The target is peptide deformylase from Endopterygota.

Target sequence: MGVTRKVLNWYARLAPAHGKTTPPFEHVVQIGDPTLRKVSEPVPIDKIKTTEIQTIIKKLEYVISKYGSLGMSAPQIGVNLRIFAMRHTVKQIASVPGDLARLRGMEEIPFTVYINPKLKVVDYTKIIHSEGCESVQGYLADVPRYKAVQVTGLNAEGVERSQVYKDWSARIAQHEMDHLDGKIYTDIMDRKTLTCSCWEEVNLSKGKLVIPFSPQ

Starting binder sequence: SLEKVVEYMVRYARKYFPGRPESFVDHMYELAKSEGVYRLKLRRRGLPSDLSEEESFEVIREAYRRLKE

Co-folded model of the target and the binder:
Amino acid sequence: MGVTRKVLNWYARLAPAHGKTTPPFEHVVQIGDPTLRKVSEPVPIDKIKTTEIQTIIKKLEYVISKYGSLGMSAPQIGVNLRIFAMRHTVKQIASVPGDLARLRGMEEIPFTVYINPKLKVVDYTKIIHSEGCESVQGYLADVPRYKAVQVTGLNAEGVERSQVYKDWSARIAQHEMDHLDGKIYTDIMDRKTLTCSCWEEVNLSKGKLVIPFSPQ
Amino acid sequence: SLEKVVEYMVRYARKYFPGRPESFVDHMYELAKSEGVYRLKLRRRGLPSDLSEEESFEVIREAYRRLKE
Repeated sequence: MGVTRKVLNWYARLAPAHGKTTPPFEHVVQIGDPTLRKVSEPVPIDKIKTTEIQTIIKKLEYVISKYGSLGMSAPQIGVNLRIFAMRHTVKQIASVPGDLARLRGMEEIPFTVYINPKLKVVDYTKIIHSEGCESVQGYLADVPRYKAVQVTGLNAEGVERSQVYKDWSARIAQHEMDHLDGKIYTDIMDRKTLTCSCWEEVNLSKGKLVIPFSPQ
Repeated sequence: SLEKVVEYMVRYARKYFPGRPESFVDHMYELAKSEGVYRLKLRRRGLPSDLSEEESFEVIREAYRRLKE
């Protein structure tokens, strides 16, 4: 009755899943999912405006908004295609201490999609900041990133766009580009800085803390 | 008043993030993604835990400002 019932109750605590149980997902996959380690495949240009690709783009926008994240890659919603998105709203920047936001060079990014992106380093200065990932939920670590990068790729209309990103925006772009190459921030983090953000609450709850892998 | 929450956050940051106030901010923002966990943290300290999202951000910003002083 004890262990078997508690194990069953743990599984029974899974909320009913609403949305797709096959890709593209309405949630973010976790480290260990094989899709995060694949090199993503290019999108054929003549397929960009198809319902399939446009649906993936809409799911990226939904998931990035749902999680309040600054970037999201197609592999994170179970799709092995070279697509990522960025979004950094004025409200999100305003939630950060103003001095810190300025020091980090945080700038508004409207919802922006890159299809078949290429990334070129423009400023090789490495800046170290704490990073997290929705696919490594609840953890942070110090990660070195280049200070400025240029991203070139196709937008949702199939039109080529190029943008130089600096500071925090460059960090976001590099993080998302890495996902398309099967790389995760834990590959390059300062290993001794890996931290569970709720470590104290684990102790306060006597190890009985429950955290869902999706908002809500 | 949220003053007691800010005071707690400053003490917490000084204890666990000495000399690293930006890491404290990043930690708290990651923690706050789990709303129930954030409320648990405050409740176990006898602090107001019914903070709105904006109040939570304001507490973190004010704590950061004090840590930079």

All structures and effects on binding described here came from computation, and none was measured in an experiment.

The first variant changed the binder's aspartate 26 to glutamate, and predicted binding was far weaker. In the starting design, which served as the template, Asp26 in helix 2 formed a salt bridge with the target's Arg104 and packed against its Ser130. The variant could not be placed reliably on the target. Since glutamate keeps the charge, its extra length probably suited this site poorly.

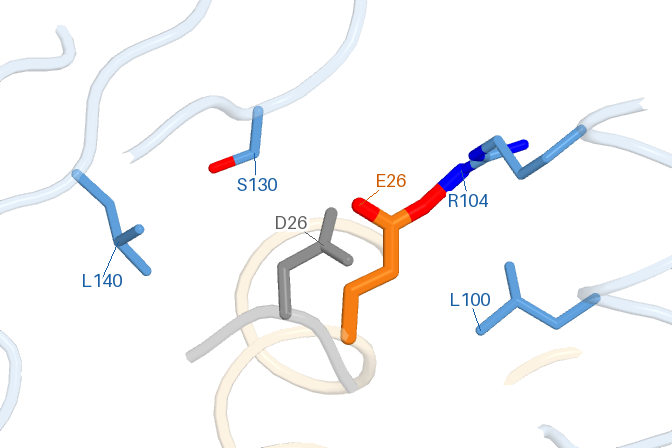
Aspartate 26 to glutamate, with the old side chain gray, the new one orange, and the target's Leu100, Arg104, Ser130 and Leu140 blue. Each close-up shows one of several predicted models, with close polar atoms joined by dashes; the text counts only contacts that most of the models share.

Changing glutamate 22 to threonine brought a large predicted loss. Glu22, also in helix 2, had rested against the target's Leu100, and no dependable complex emerged without it. A short, branched threonine may have lacked the reach, and it also removed a negative charge near the target's Arg104.

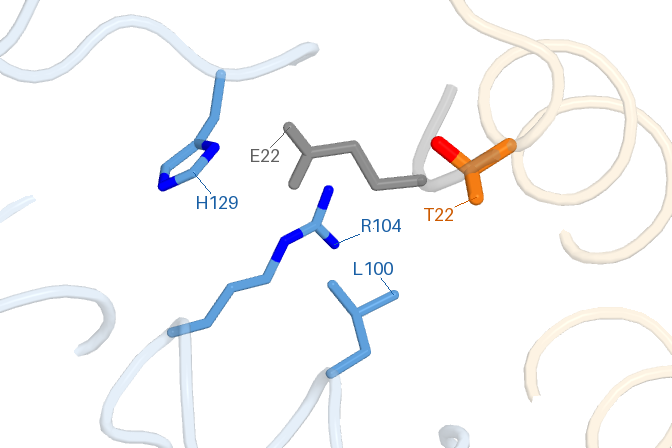
Glutamate 22 to threonine, overlaid on the template's pose near the target's Leu100, Arg104 and His129.

With phenylalanine 57 changed to aspartate, predicted binding stayed about the same, and the template was kept. Both side chains packed from helix 4 against the target's Ser95, suggesting that the ring was dispensable. Elsewhere, the binder's Tyr12 left the target's Glu200, and its Tyr29 lost packing on Ser95 and a hydrogen bond to the Val96 backbone, at little apparent cost.

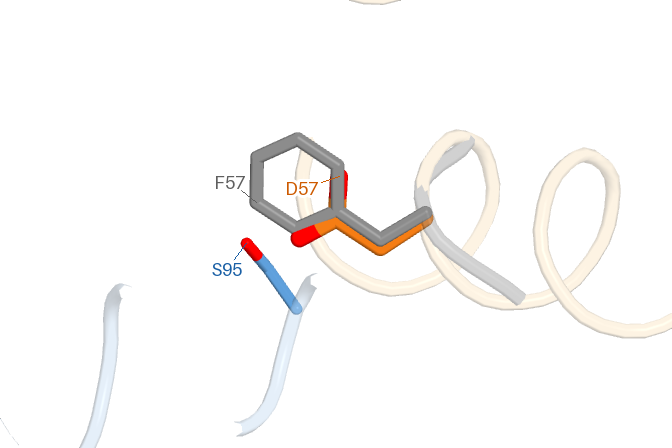
Phenylalanine 57 to aspartate, beside the target's Ser95.

The next variant combined tyrosine 12 to valine with glutamate 54 to leucine. Predicted binding was much weaker, and the binder's position became uncertain. Tyr12 in helix 1 had packed against the target's Glu200, whereas Glu54 in helix 4 had no lasting target contact. The effects of the two changes could not be separated.

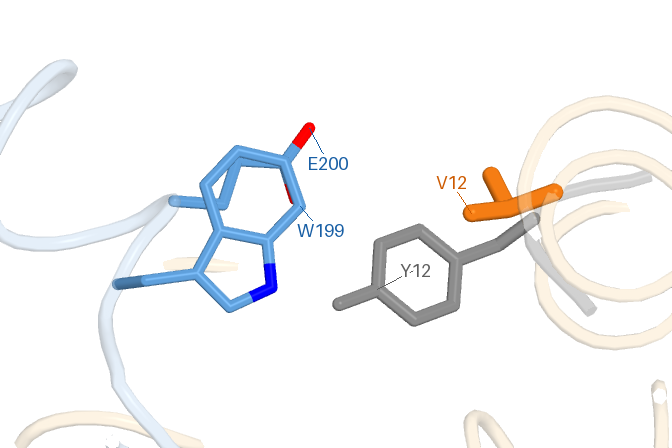
Tyrosine 12 to valine, overlaid on the template's pose near the target's Trp199 and Glu200.

A large predicted loss followed when glutamate 54 to aspartate was paired with arginine 61 to asparagine. From helix 4, Arg61 had hydrogen-bonded to the backbone of the target's Ala94 and Ser95 and lain along Ser95, Val96 and Pro97. The shorter asparagine might not span that stretch, but the variant gave no trustworthy complex, and the change at 54 could also have contributed.

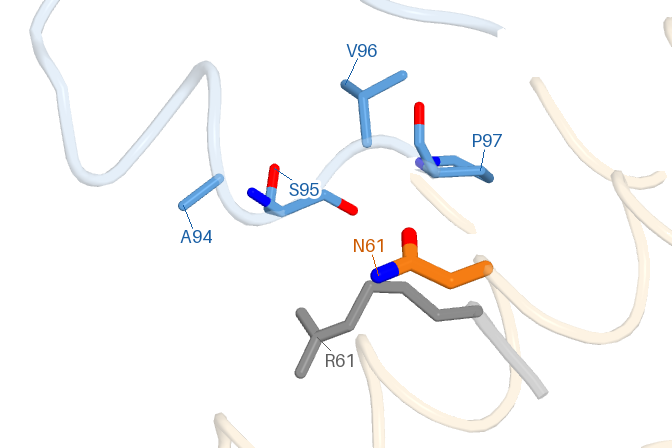
Arginine 61 to asparagine, with the target's Ala94, Ser95, Val96 and Pro97.

Glutamate 53 to phenylalanine, together with glutamate 54 to aspartate, made predicted binding far weaker. Glu53 in helix 4 had only grazed the target's Lys91, and Glu54 had no regular partner on the target. Such sparse contacts did not explain why the binding arrangement became uncertain.

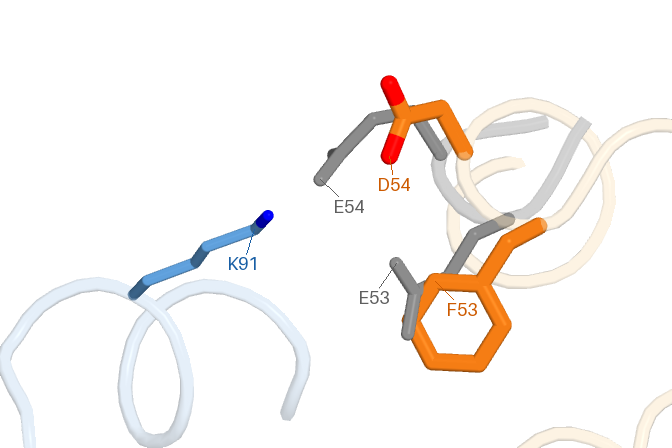
Glutamate 53 to phenylalanine and glutamate 54 to aspartate, overlaid on the template's pose near the target's Lys91.

Predicted binding fell sharply on changing arginine 45 to asparagine. Arg45 in helix 3 had formed a salt bridge with the target's Glu200. Asparagine has neither the charge nor the length for that pairing, which may be why no reliable complex was found.

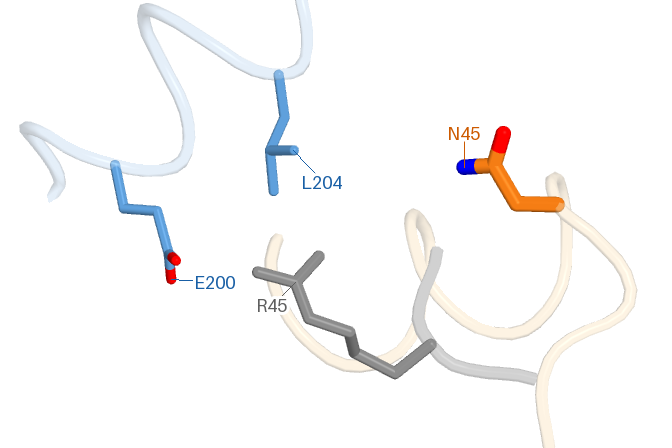
Arginine 45 to asparagine, overlaid on the template's pose near the target's Glu200 and Leu204.

Changing valine 25 to tryptophan produced a large predicted loss. Val25 in helix 2 had fitted against the target's Pro97 and Leu100, a nonpolar patch suited to a compact hydrophobic group. The variant had no well-defined placement, plausibly because the indole ring was too bulky.

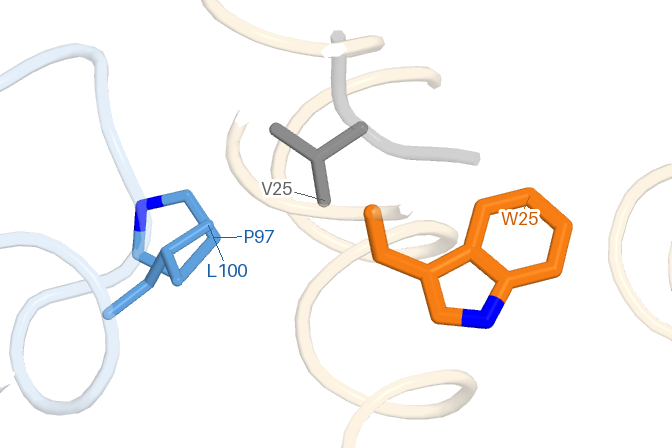
Valine 25 to tryptophan, overlaid on the template's pose beside the target's Pro97 and Leu100.

With glutamate 22 changed to leucine, predicted binding was weaker. Leucine still packed on the target's Leu100, although the binder's Tyr12 lost touch with Glu200 and its Tyr29 lost the hydrogen bond to Val96. Leucine cost less than threonine had, but neither matched glutamate, suggesting that both reach and negative charge helped here.

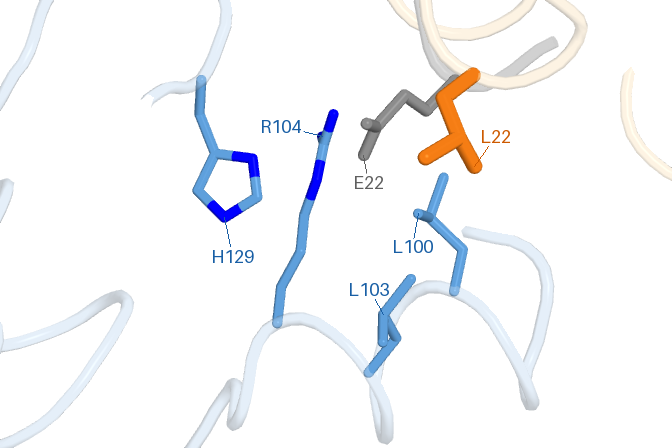
Glutamate 22 to leucine, among the target's Leu100, Leu103, Arg104 and His129.

Aspartate 26 to lysine gave far weaker predicted binding. It put a positive charge where a salt bridge with the target's Arg104 had been, and the complex could no longer be modelled with confidence. Together with the glutamate result, this suggested that the site needed a side chain both short and acidic.

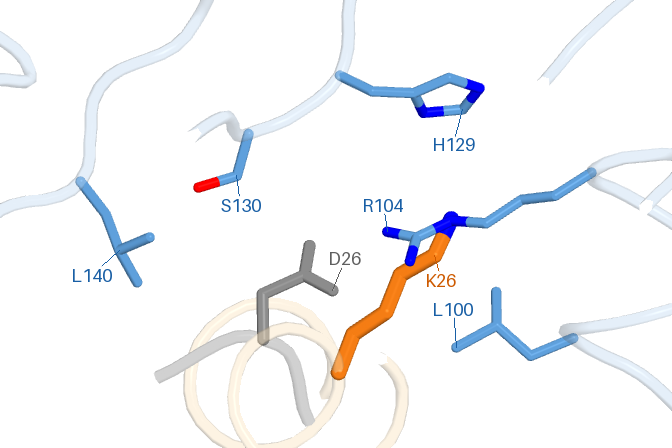
Aspartate 26 to lysine, overlaid on the template's pose near the target's Leu100, Arg104, His129, Ser130 and Leu140.

Changing glutamate 35 to proline yielded a predicted gain, and this variant became the template. Neither residue made lasting contact with the target, while the binder's Tyr12 lost its packing on Glu200 and its Tyr29 the hydrogen bond to Val96. The contacts therefore did not explain the gain. Position 35 lay at the beginning of helix 3, where proline might have stiffened the backbone in a useful shape.

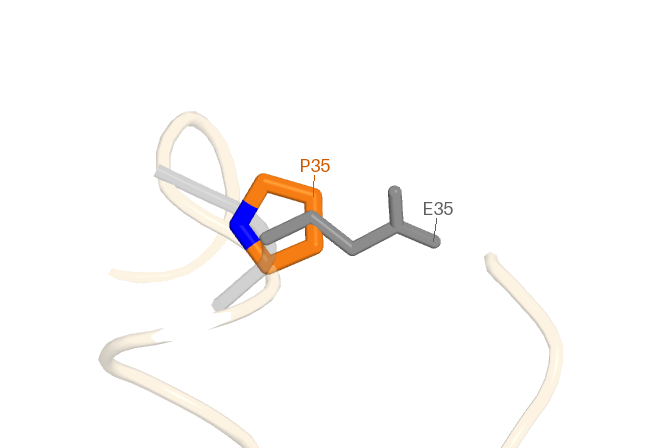
Glutamate 35 to proline, with no target residue near enough to be drawn.

Tyrosine 29 to serine and lysine 68 to valine were then made together. Predicted binding was stronger, and both were carried into the new template. Tyr29 in helix 2 had packed on the target's Ser95 and hydrogen-bonded to its backbone, and Lys68 in helix 4 had brushed the target's Asp99. Neither replacement kept a stable contact, but the binder's Arg61 now packed on Ser95. Removing the tyrosine may have made room for it, though neither change could be credited alone.

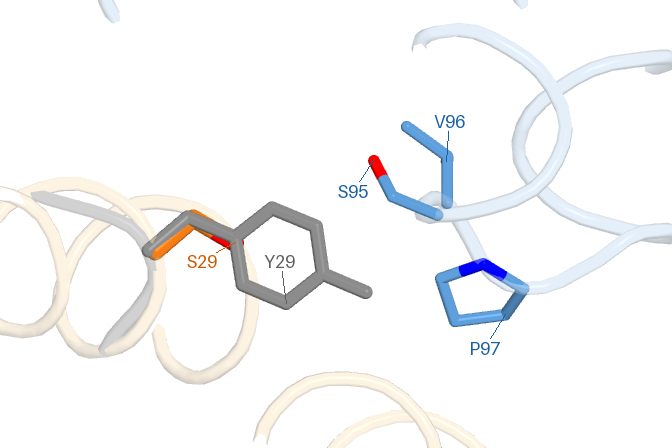
Tyrosine 29 to serine, near the target's Ser95, Val96 and Pro97.

A predicted gain came from changing serine 29 to histidine, which was kept in the template. Unlike serine, histidine reached the target, hydrogen-bonding to the Ser95 backbone and packing on Ser95 and Val96. The binder's Arg20 also formed a salt bridge with the target's Asp142, and its Glu30 regained packing and a backbone hydrogen bond at Gly138. A modest polar ring seemed to fill the site while letting the rest of the binder settle.

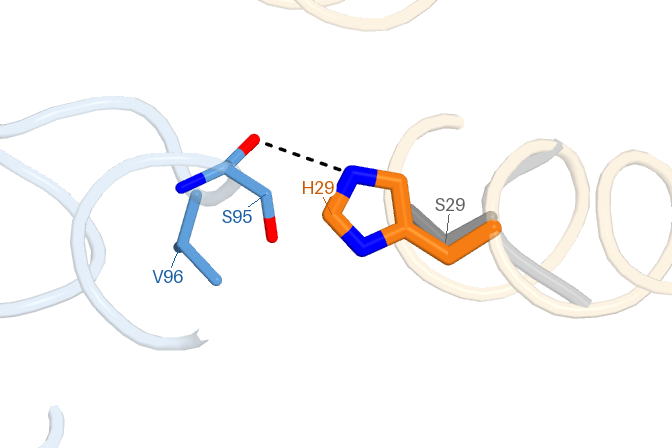
Serine 29 to histidine, beside the target's Ser95 and Val96.

Changing histidine 29 to aspartate weakened predicted binding, so histidine stayed. The hydrogen bond and packing at the target's Ser95 and Val96 disappeared, and the binder's Leu31 shifted from the target's Cys198 to Ser197. Aspartate, like serine, was probably too short, and its carboxylate could not donate a hydrogen bond to a backbone carbonyl.

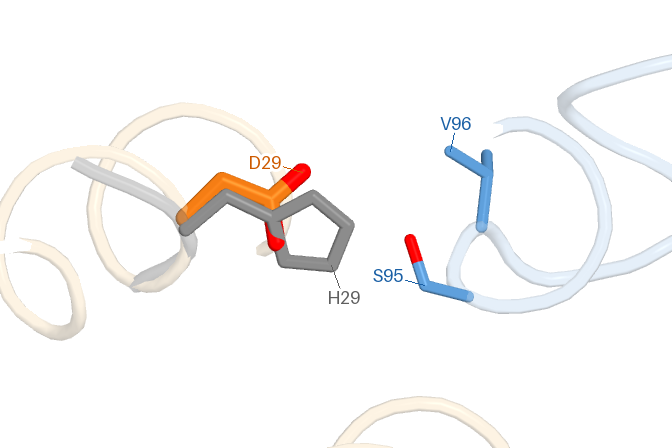
Histidine 29 to aspartate, near the target's Ser95 and Val96.

Leucine 40 to histidine resulted in a predicted loss and was not kept. Leu40 in helix 3 had packed against the target's Glu201, but histidine made no consistent contact, and new packing of the binder's Leu31 on Ser197 did not compensate. An aliphatic group probably fitted the glutamate's carbon chain better than a flat, polar ring.

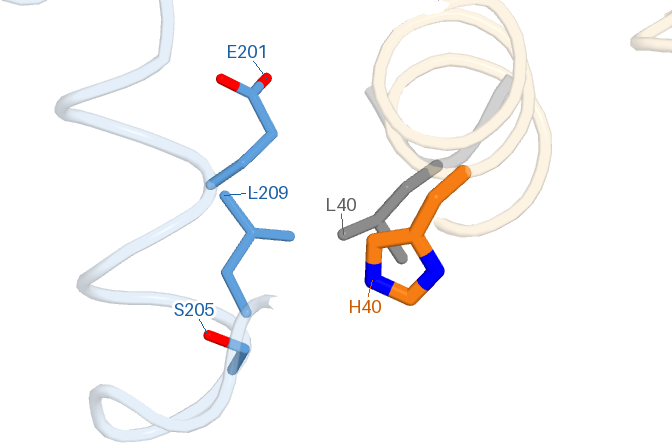
Leucine 40 to histidine, near the target's Glu201, Ser205 and Leu209.

Phenylalanine 57 to asparagine left predicted binding essentially unchanged, and the template was retained. Asparagine packed on the target's Ser95, as phenylalanine and aspartate had, again suggesting a tolerant position.

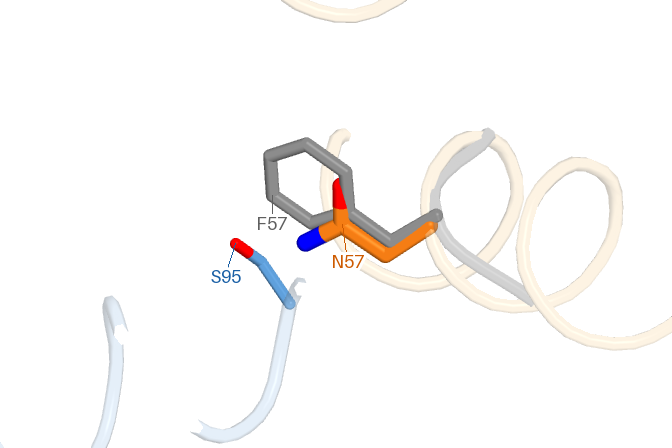
Phenylalanine 57 to asparagine, beside the target's Ser95.

The best design overall carried tyrosine 29 to histidine, glutamate 35 to proline and lysine 68 to valine. Its interface was confidently modelled, and its predicted binding was far stronger than that of the starting design.

Final binder sequence: SLEKVVEYMVRYARKYFPGRPESFVDHMHELAKSPGVYRLKLRRRGLPSDLSEEESFEVIREAYRRLVE

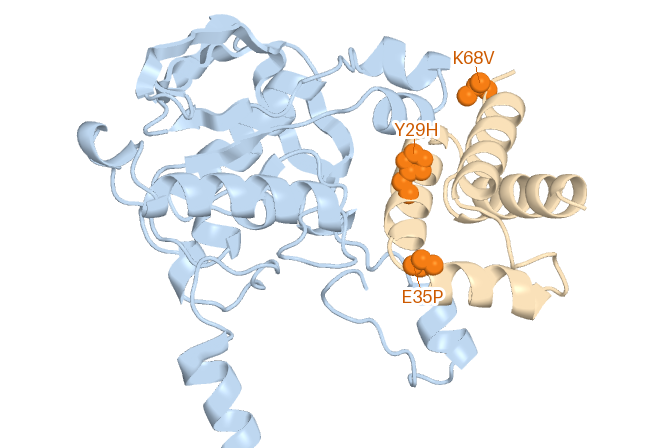
The final complex, with the target pale blue, the binder pale orange and the side chains that differ from the start shown as orange spheres.

Against this target, the predictions favored matching both charge and size. In binder helix 2, they preferred a short acid at 26 for the target's Arg104, glutamate at 22 beside Leu100, a compact hydrophobe at 25 against Pro97 and Leu100, and histidine over serine or aspartate at 29 for Ser95 and Val96. In helix 3, they favored proline at 35, leucine at 40 against Glu201, and a long, positive side chain at 45 for Glu200. The binder's His27, Glu30, Lys33, Val37, Lys41, Arg44, Arg61 and Tyr64 also carried the modelled interface, but were never changed individually. Position 57 accepted aromatic, acidic and neutral polar residues alike. The predictions argued against lengthening the side chain or reversing the charge at 26, adding great bulk at 25, removing the charge at 22 or 45, and placing a polar ring at 40.